The starting design was an antibody Fv set against the copper chaperone CopZ from Desulfuribacillus. Its heavy chain lay mostly across the target's loops, while its light chain met the adjoining helix. Every structure and binding outcome here was computed, and none was measured.

Target sequence: MDTNTIKVEGMSCGHCKMSIESALTSLEGVNSAVVNLSNKTVEITFNKNVVNLDKIKEVVEDQGFDVYL

Starting design: VH: EVQLLESGGGVVQPGGSLRLSCAASGFTFKFSEMNWVRQAPGRGLEWVSAIYNGGRYIYYADSVKGRFTISRDNSKNTLYLQMNSLRAEDTAVYYCAKFGVTMLEDGTYVYEDYWGQGTLVTVSS VL: DIVMTQSPLSLPVTPGEPASISCRSSQSLVDNNGDTFLDWYLQKPGQSPQLLIYLVSNRASGVPDRFSGSGSGTDFTLKISRVEAEDVGVYYCMQDLQMPLTFGQGTRLEIK

Computed backbone of the complex, before any changes:
């Protein structure tokens, strides 16, 4: 399991946080996703043999937010 | 100083249309989810619609779905609400609002809400 | 939809005395990571709403310490330790856990 923190802009409220966390934890290979609204970050724990950061970025951007790796 | 300034309100007959605008300044608009909230005279607050910073994700209250269209122009720091098929129950002051954590122009983050002064929409025959 | 219910809806208060406003949600406002998305607003006469308390208990910038928020899960309370004349207006709770965002009906605080 790898843990990475990514910078995500546009997350301002609880519903954004819930949407992102739910979308990420629905991905096969993602164990957890924790949004920090104050820092505009998402900390993801995932199995790198199943999912990669490019897919994680794609999922978050599909929710309408900007990811900076 | 953060500012949200609504415009475009007025008097319209049932079935008519109006387009509201909200000019934003003092924060990083393109990184902000934006909302419309309305308040009928003498009544409480009702959330109407939200649009995420990329413009892809859009949400409506059931009472306005199919009649109202929210949009944004990040190059002009402007939020819009196109209101069609207006009904008497749409009569309200319409507020432009930013909730939650906001990136100010100096790059700092604050947990503050911002509301405009509101623009009055009156739907009457 | 999460229904937000406030009580009382009208709250006459003698200046200098405490006030308490209750807000209940139809379902938990706690997210998957333990954060609770309940905010309080004050709308003074003739003004736009302004944030008082965010995330249950945090005072917004410039809000006096006589305002406090508490609660958990579905039951929340806003307290004013000593009401002043400038506190008159309508108080709203709002949930920001999920769409649609929803407000309580409002509590009108008046000086009697």
């Amino acid at each position: 399991m790898d843990t990475n923190t990514i910078k995500v802009e546009g997350m301002s409220c609880g519903h954004c946080k819930m949407s992102i966390e739910s979308a990420l934890t629905s991905l096969e290979g993602v164990n957890s996703a924790v949004v920090n609204l104050s820092n505009k970050t998402v900390e993801i724990t995932f199995n790198k043999n199943v999912v990669n950061l490019d897919k994680i970025k794609e999922v978050v951007e599909d929710q309408g937010f900007d990811v900076y790796l | 100083e953060v500012q949200l300034l609504e415009s475009g309100g007025g008097v319209v007959q049932p079935g008519g249309s109006l387009r509201l605008s909200c000019a934003a300044s003092g924060f990083t608009f393109k990184f902000s989810e934006m909302n419309w909230v309305r308040q009928a005279p003498g009544r409480g607050l009702e959330w109407v619609s939200a649009i995420y910073n990329g413009g892809r994700y859009i949400y409506y209250a059931d009472s306005v779905k199919g009649r109202f269209t929210i949009s944004r122009d990040n190059s002009k720091n402007t939020l819009y609400l196109q209101m069609n098929s207006l009904r008497a129950e749409d009569t309200a002051v319409y507020y432009c609002a930013k909730f939650g954590v906001t990136m100010l122009e100096d790059g700092t983050y604050v947990y503050e809400d911002y509301w405009g002064q509101g623009t009055l929409v009156t739907v009457s025959s | 939809d999460i229904v937000m219910t406030q009580s009382p809806l009208s709250l006459p208060v003698t200046p200098g005395e405490p006030a308490s406003i209750s807000c209940r949600s139809s379902q938990s406002l706690v997210d998957n990571n333990g954060d609770t998305f309940l905010d309080w607003y004050l709308q003074k006469p003739g003004q736009s709403p302004q944030l008082l308390i965010y995330l249950v208990s945090n005072r917004a910038s410039g809000v006096p310490d006589r305002f406090s928020g508490s609660g958990s899960g579905t039951d929340f309370t806003l307290k004013i330790s000593r009401v002043e004349a400038e506190d008159v207006g309508v108080y709203y709770c709002m949930q920001d856990l999920q769409m649609p965002l929803t407000f309580g009906q409002g509590t009108r605080l008046e000086i009697k």

Numbering is sequential along each chain, not by an antibody scheme, and residues without a chain label belong to the target.

At the centre, light-chain Asp96 rested on Cys13 and hydrogen-bonded to the backbone of Gly14 and His15, and side chains from both chains surrounded His15. On one flank, heavy-chain Arg56 and Tyr57 met Asp62 and Gln63. On another, heavy-chain Phe31 and Tyr109 reached Glu9.

## Trial 1

With heavy-chain Y52P and Y57N, predicted affinity rose sharply over the start, and this design became the reference, the base for further edits. The proline gave up tyrosine's contacts with His15, Cys16 and Phe65 and sat against Gly64. The asparagine stayed on Gln63, now bonding to its backbone. Heavy-chain Gly54 gained a backbone hydrogen bond with Gly64, suggesting that smaller side chains let the loop settle closer.

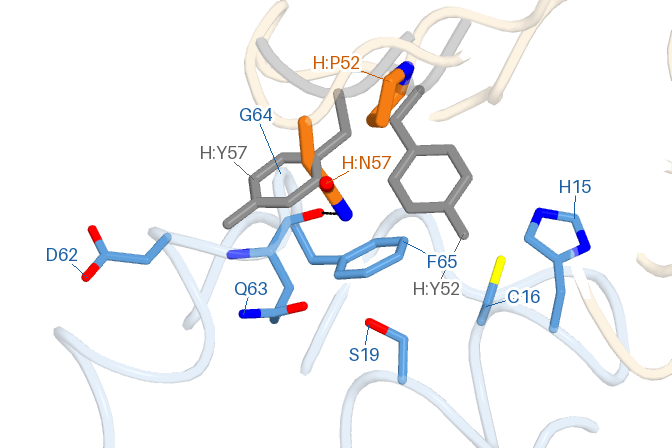
Heavy-chain Y52P and Y57N near His15, Gln63 and Gly64, with old side chains gray, new ones orange and target residues blue. Each close-up shows one of several predicted models, with close polar atoms joined by dashes; the text follows the consensus of the predictions, so the two can differ.

## Trial 2

Light-chain D31G and L97I scored above the reference and were carried forward. Glycine surrendered a salt bridge with Lys17, while isoleucine kept leucine's contacts with His15 and Met18. Light-chain Asn32 newly engaged Met18 and Glu21, perhaps because a neighbouring glycine freed the loop, although neither edit was tested alone.

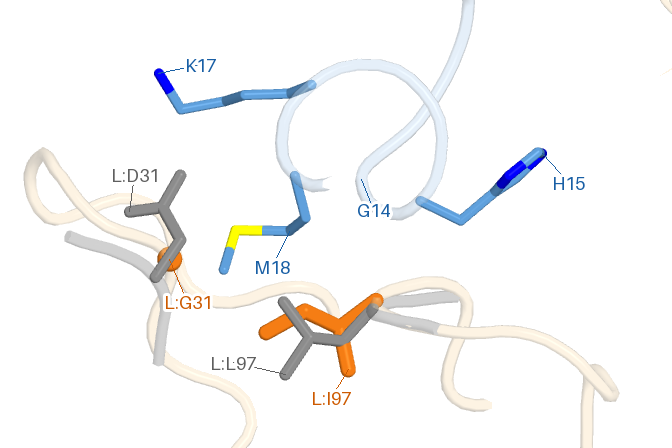
Light-chain D31G and L97I beside His15, Lys17 and Met18.

## Trial 3

Heavy-chain N53R with light-chain D96G scored far below the reference. The complex could not be modelled reliably, so the new contacts were unknown. The asparagine had bonded to Asp66 and the aspartate to the Gly14 backbone, and either loss may have mattered.

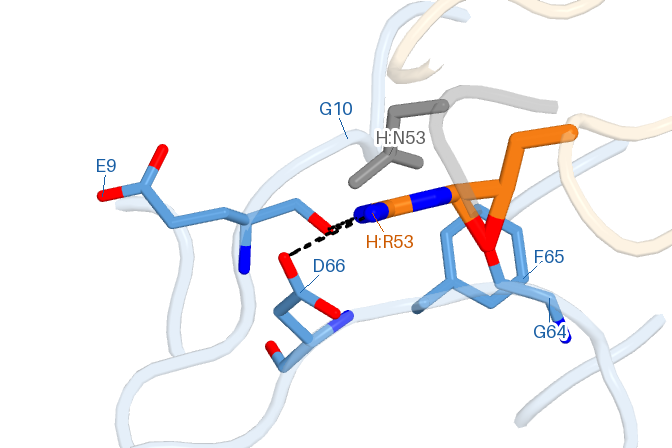
Heavy-chain N53R with Glu9, Phe65 and Asp66.

## Trial 4

After heavy-chain F31M and M103R and light-chain M99Q, predicted affinity fell steeply. The glutamine added a hydrogen bond to His15, but the new methionine only grazed Glu9, where phenylalanine had packed, and the arginine found no stable partner. Heavy-chain Asn53 also lost Asp66. This trial alone could not apportion the blame.

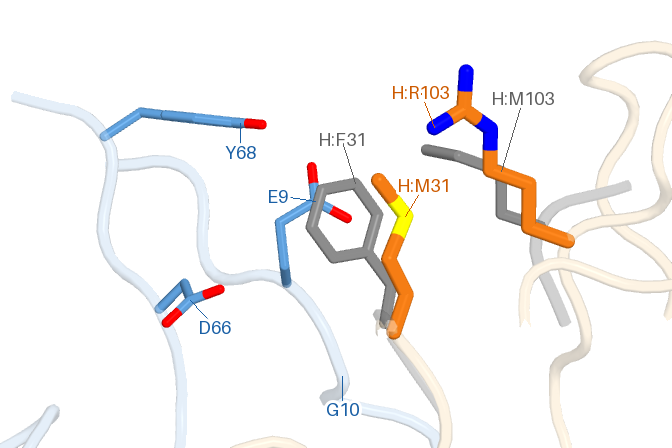
Heavy-chain F31M and M103R near Glu9, Gly10 and Asp66.

## Trial 5

Heavy-chain R56D, Y59K and F99N gave a much lower predicted affinity. Arginine had bonded to the Glu61 backbone and paired with Asp62, an acidic patch that would plausibly repel aspartate. The other edited positions lost packing against His15 and a hydrogen bond to Ser12.

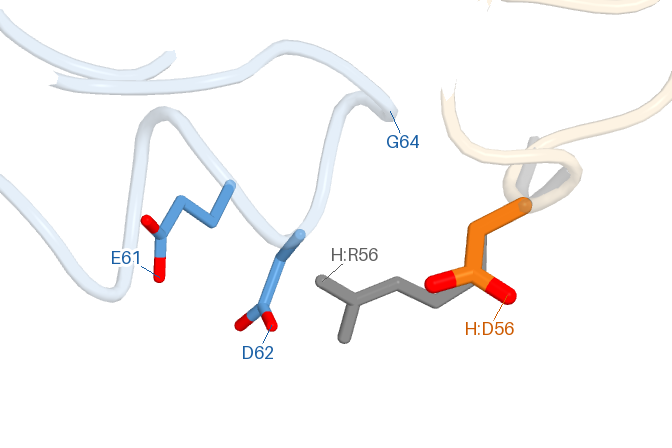
Heavy-chain R56D opposite Glu61, Asp62 and Gly64.

## Trial 6

Heavy-chain N53G and Y109M, together with light-chain D96S, scored far below the reference. Glycine lost the bond to Asp66, and methionine kept Lys40 but could not replace tyrosine's bonds to Lys7 and Glu9. Serine preserved the backbone pairing without aspartate's side-chain bond to Gly14. These combined polar losses probably contributed.

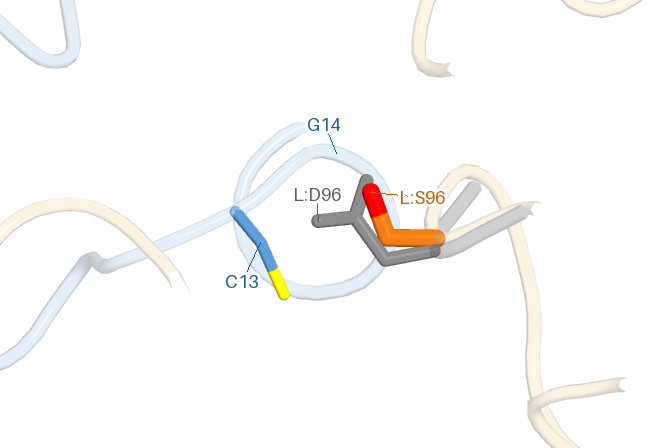
Light-chain D96S at Cys13 and Gly14.

## Trial 7

With heavy-chain Y59T and M103K, predicted affinity was lower. The short threonine no longer reached His15, and lysine, like methionine before it, merely brushed Glu9. Placing opposite charges near each other had not produced a salt bridge.

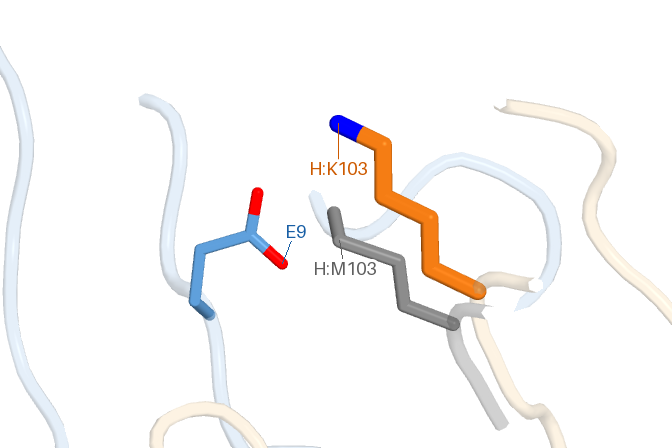
Heavy-chain M103K beside Glu9.

## Trial 8

Heavy-chain V101L and Y109F scored far below the reference, and no trustworthy placement emerged. Valine had fitted against Leu37 and Lys40 while its backbone paired with Ser12, and tyrosine had bonded to Lys7 and Glu9. Crowding by leucine and loss of the hydroxyl were both possible causes.

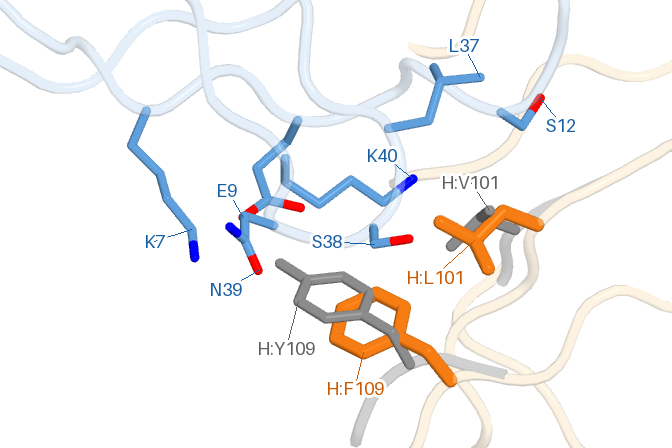
Heavy-chain V101L and Y109F among Lys7, Glu9, Ser12, Leu37 and Lys40.

## Trial 9

When heavy-chain N57Y was paired with light-chain I97F, predicted affinity fell sharply. The restored tyrosine hardly reached Gln63, and the backbone bond between heavy-chain Gly54 and Gly64 disappeared. Phenylalanine still lay against Met18, but light-chain Asn32 no longer did. Both rings may have been too bulky for a close fit.

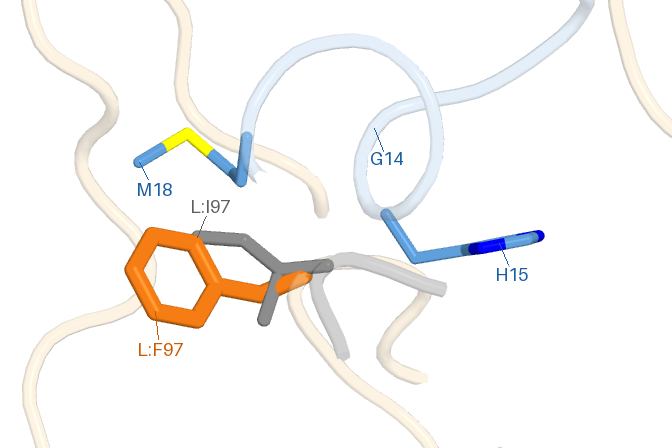
Light-chain I97F near Gly14, His15 and Met18.

## Trial 10

Heavy-chain Y109F and light-chain G31S left predicted affinity much lower. Phenylalanine stayed on Lys40 but, lacking a hydroxyl, bonded to neither Lys7 nor Glu9. Serine made only glancing contacts, as glycine had, while light-chain Asn32 lost Met18. Either edit could have been responsible.

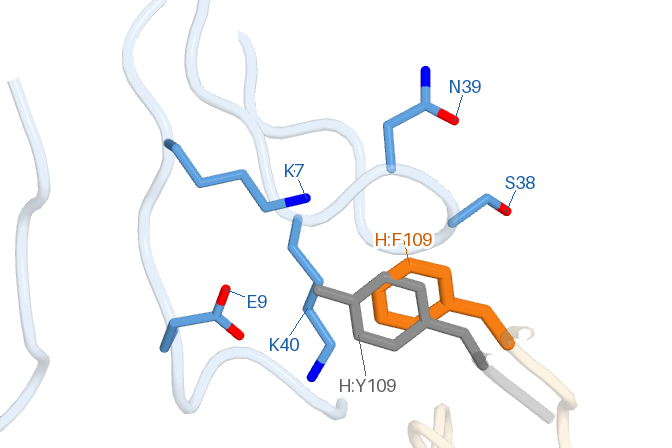
Heavy-chain Y109F with Lys7, Glu9 and Lys40.

## Trial 11

Heavy-chain F31K and G54Y scored far below the reference, leaving the binding geometry uncertain. Phenylalanine had covered Glu9, and glycine had paired backbone to backbone with Gly64. So close an approach may have left no room for tyrosine.

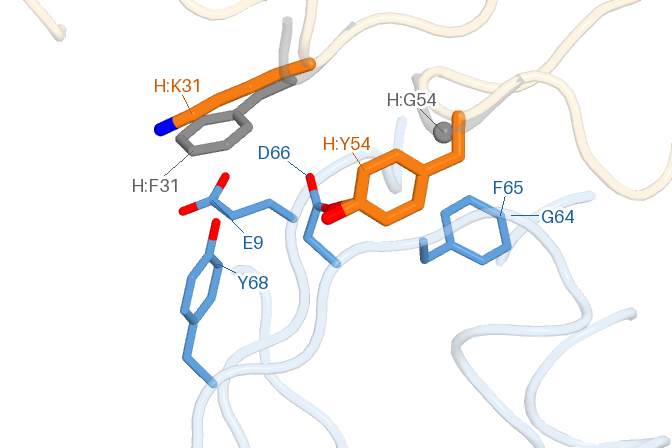
Heavy-chain F31K and G54Y near Glu9, Gly64 and Asp66.

## Trial 12

With heavy-chain P52L and light-chain M99L, predicted affinity was essentially unchanged, and the reference stayed. The heavy-chain leucine touched Phe65 as well as Gly64, and the light-chain leucine took over methionine's packing against His15. The heavy-chain loop traded bonds to the backbone of Gln63 and Gly64 for bonds to that of Glu9 and Asp62, apparently an even exchange.

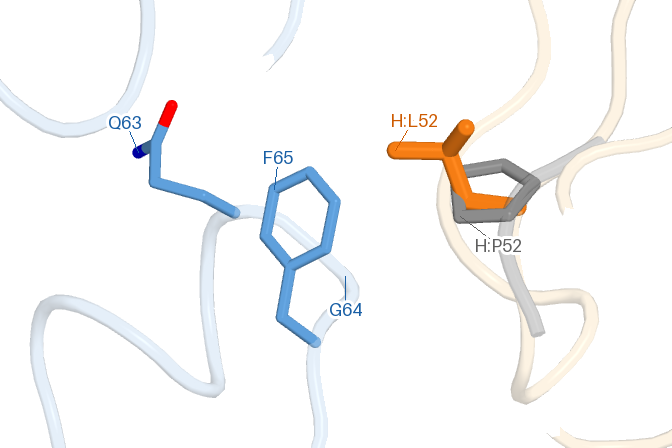
Heavy-chain P52L beside Gln63, Gly64 and Phe65.

## Trial 13

Heavy-chain M103R and light-chain I97L scored below the reference. Arginine formed a salt bridge with Glu9, which methionine had only skimmed. Leucine kept Met18 but lost the backbone bond to His15, and light-chain Phe37 left Leu37. A new salt bridge was therefore no guarantee of improvement.

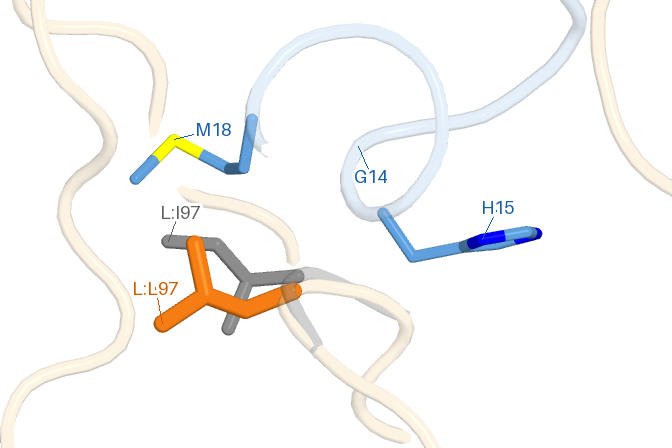
Light-chain I97L with Gly14, His15 and Met18.

## Trial 14

Following light-chain N33I and D96R, predicted affinity fell steeply, and the binder had no dependable pose. Isoleucine could not reproduce asparagine's side-chain bond to Lys17. Aspartate had sat at the start of the Gly14 helix, where exposed backbone amides generally favor negative charge, so arginine was probably a poor match.

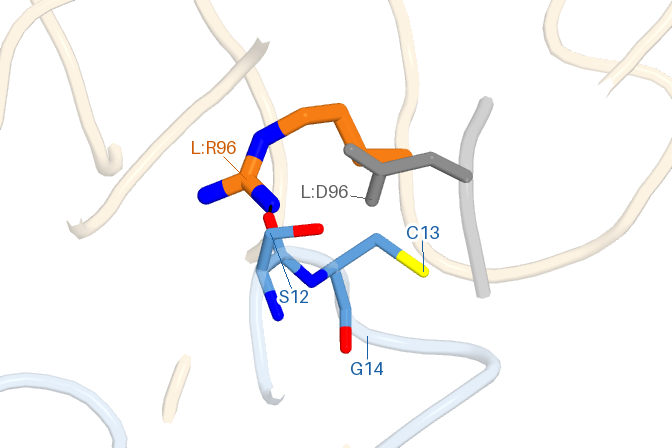
Light-chain D96R at Ser12, Cys13 and Gly14.

## Trial 15

Heavy-chain Y109A with light-chain Q98D scored far below the reference. Alanine lost tyrosine's hold on Lys7, Glu9 and Lys40, whereas the light-chain position remained at the fringe of His15. Removing the tyrosine seemed the likelier cause.

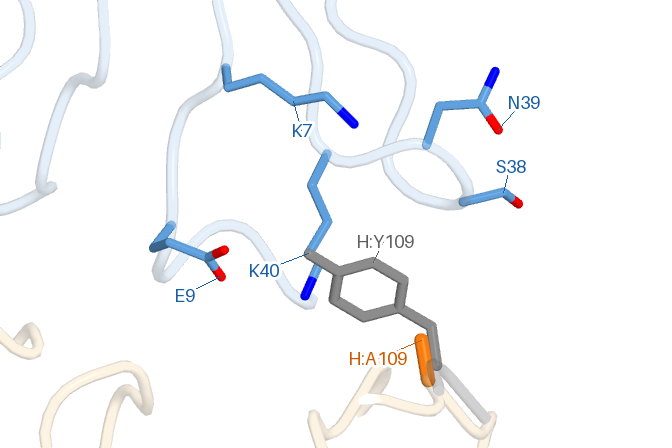
Heavy-chain Y109A facing Lys7, Glu9 and Lys40.

## Trial 16

With heavy-chain F31M and T102E and light-chain M99Q, predicted affinity rose, and all three entered the reference. Methionine maintained the packing against Glu9, and glutamine added a hydrogen bond to His15, as did light-chain Asp96. Heavy-chain Arg56 lost its salt bridge and heavy-chain Tyr109 its bond to Glu9, so neither contact appeared essential.

Trial 4 had differed only in carrying heavy-chain M103R instead of T102E, so that choice separated the outcomes. Threonine had made no lasting contact, and glutamate only grazed Lys40. Electrostatic attraction may have helped, but the contacts did not settle it.

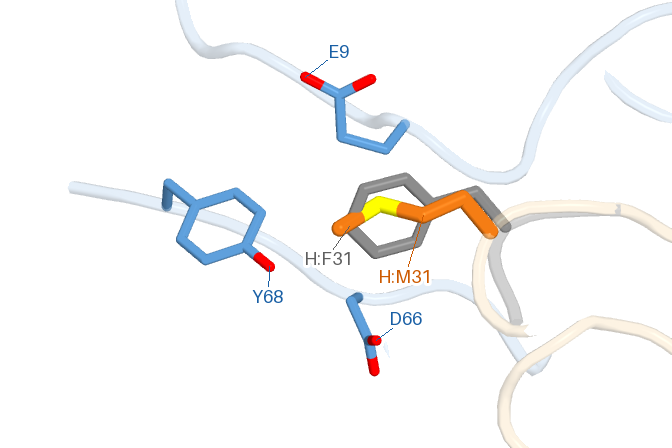
Heavy-chain F31M near Glu9, Asp66 and Tyr68.

## Trial 17

Heavy-chain E102L and light-chain D96N gave a much lower predicted affinity than the new reference. Leucine lost the faint contact with Lys40. Asparagine kept aspartate's backbone pairing but not its additional bond to His15. Each edit removed a negative charge, and either removal may have been costly.

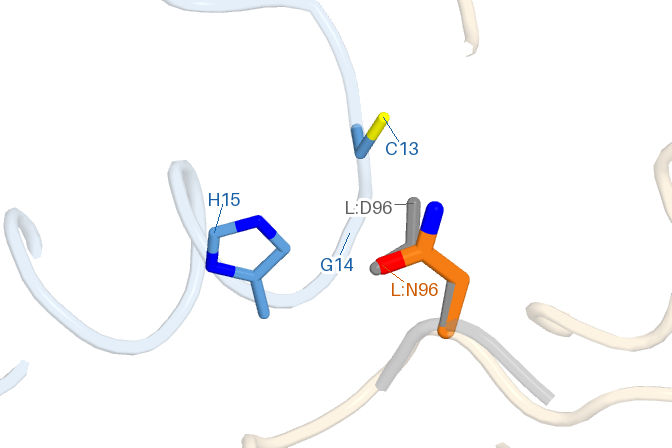
Light-chain D96N beside Cys13, Gly14 and His15.

## The final design

The best design came from trial 16 and scored far above the start, with a moderately confident predicted interface. It carried heavy-chain F31M, Y52P, Y57N and T102E, and light-chain D31G, L97I and M99Q.

Final design: VH: EVQLLESGGGVVQPGGSLRLSCAASGFTFKMSEMNWVRQAPGRGLEWVSAIPNGGRNIYYADSVKGRFTISRDNSKNTLYLQMNSLRAEDTAVYYCAKFGVEMLEDGTYVYEDYWGQGTLVTVSS VL: DIVMTQSPLSLPVTPGEPASISCRSSQSLVGNNGDTFLDWYLQKPGQSPQLLIYLVSNRASGVPDRFSGSGSGTDFTLKISRVEAEDVGVYYCMQDIQQPLTFGQGTRLEIK

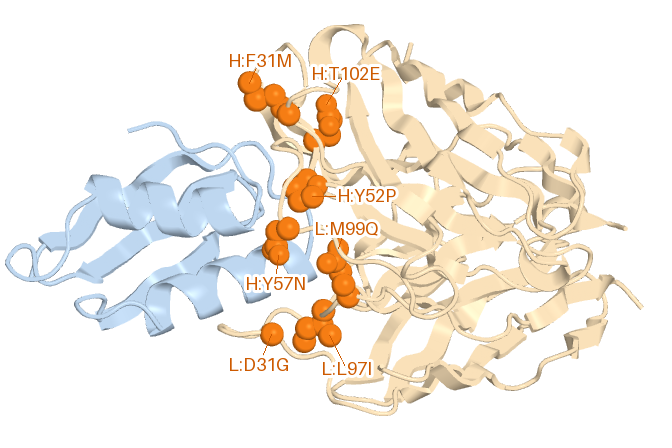
The final complex, with the target pale blue, the binder pale orange and side chains that differ from the start as orange spheres.

## What the predictions favored

At the centre, the predictions favored light-chain Asp96 against Cys13, Gly14 and His15, with heavy-chain Val101 pairing with the Ser12 backbone. Near Lys7 and Lys40 they favored heavy-chain Tyr109, which offered both a ring and a hydroxyl. Every design replacing one of these scored far below its reference, though always alongside other edits.

Along Glu61 to Asp66, they favored a close-fitting heavy-chain loop: proline or leucine at 52, asparagine at 53 and 57, glycine at 54 and arginine at 56. Along the His15 helix, the preferred light chain had glycine at 31, hydrogen-bonding asparagines at 32 and 33, isoleucine at 97 against Met18, and a side chain such as glutamine at 99 against His15.

Negative charge at heavy-chain 102 also appeared welcome. The changes to avoid, as far as combined edits could show, were positive charge at heavy-chain 103 or light-chain 96, an acid facing Asp62, and aromatic bulk at heavy-chain 54 and 57 or light-chain 97.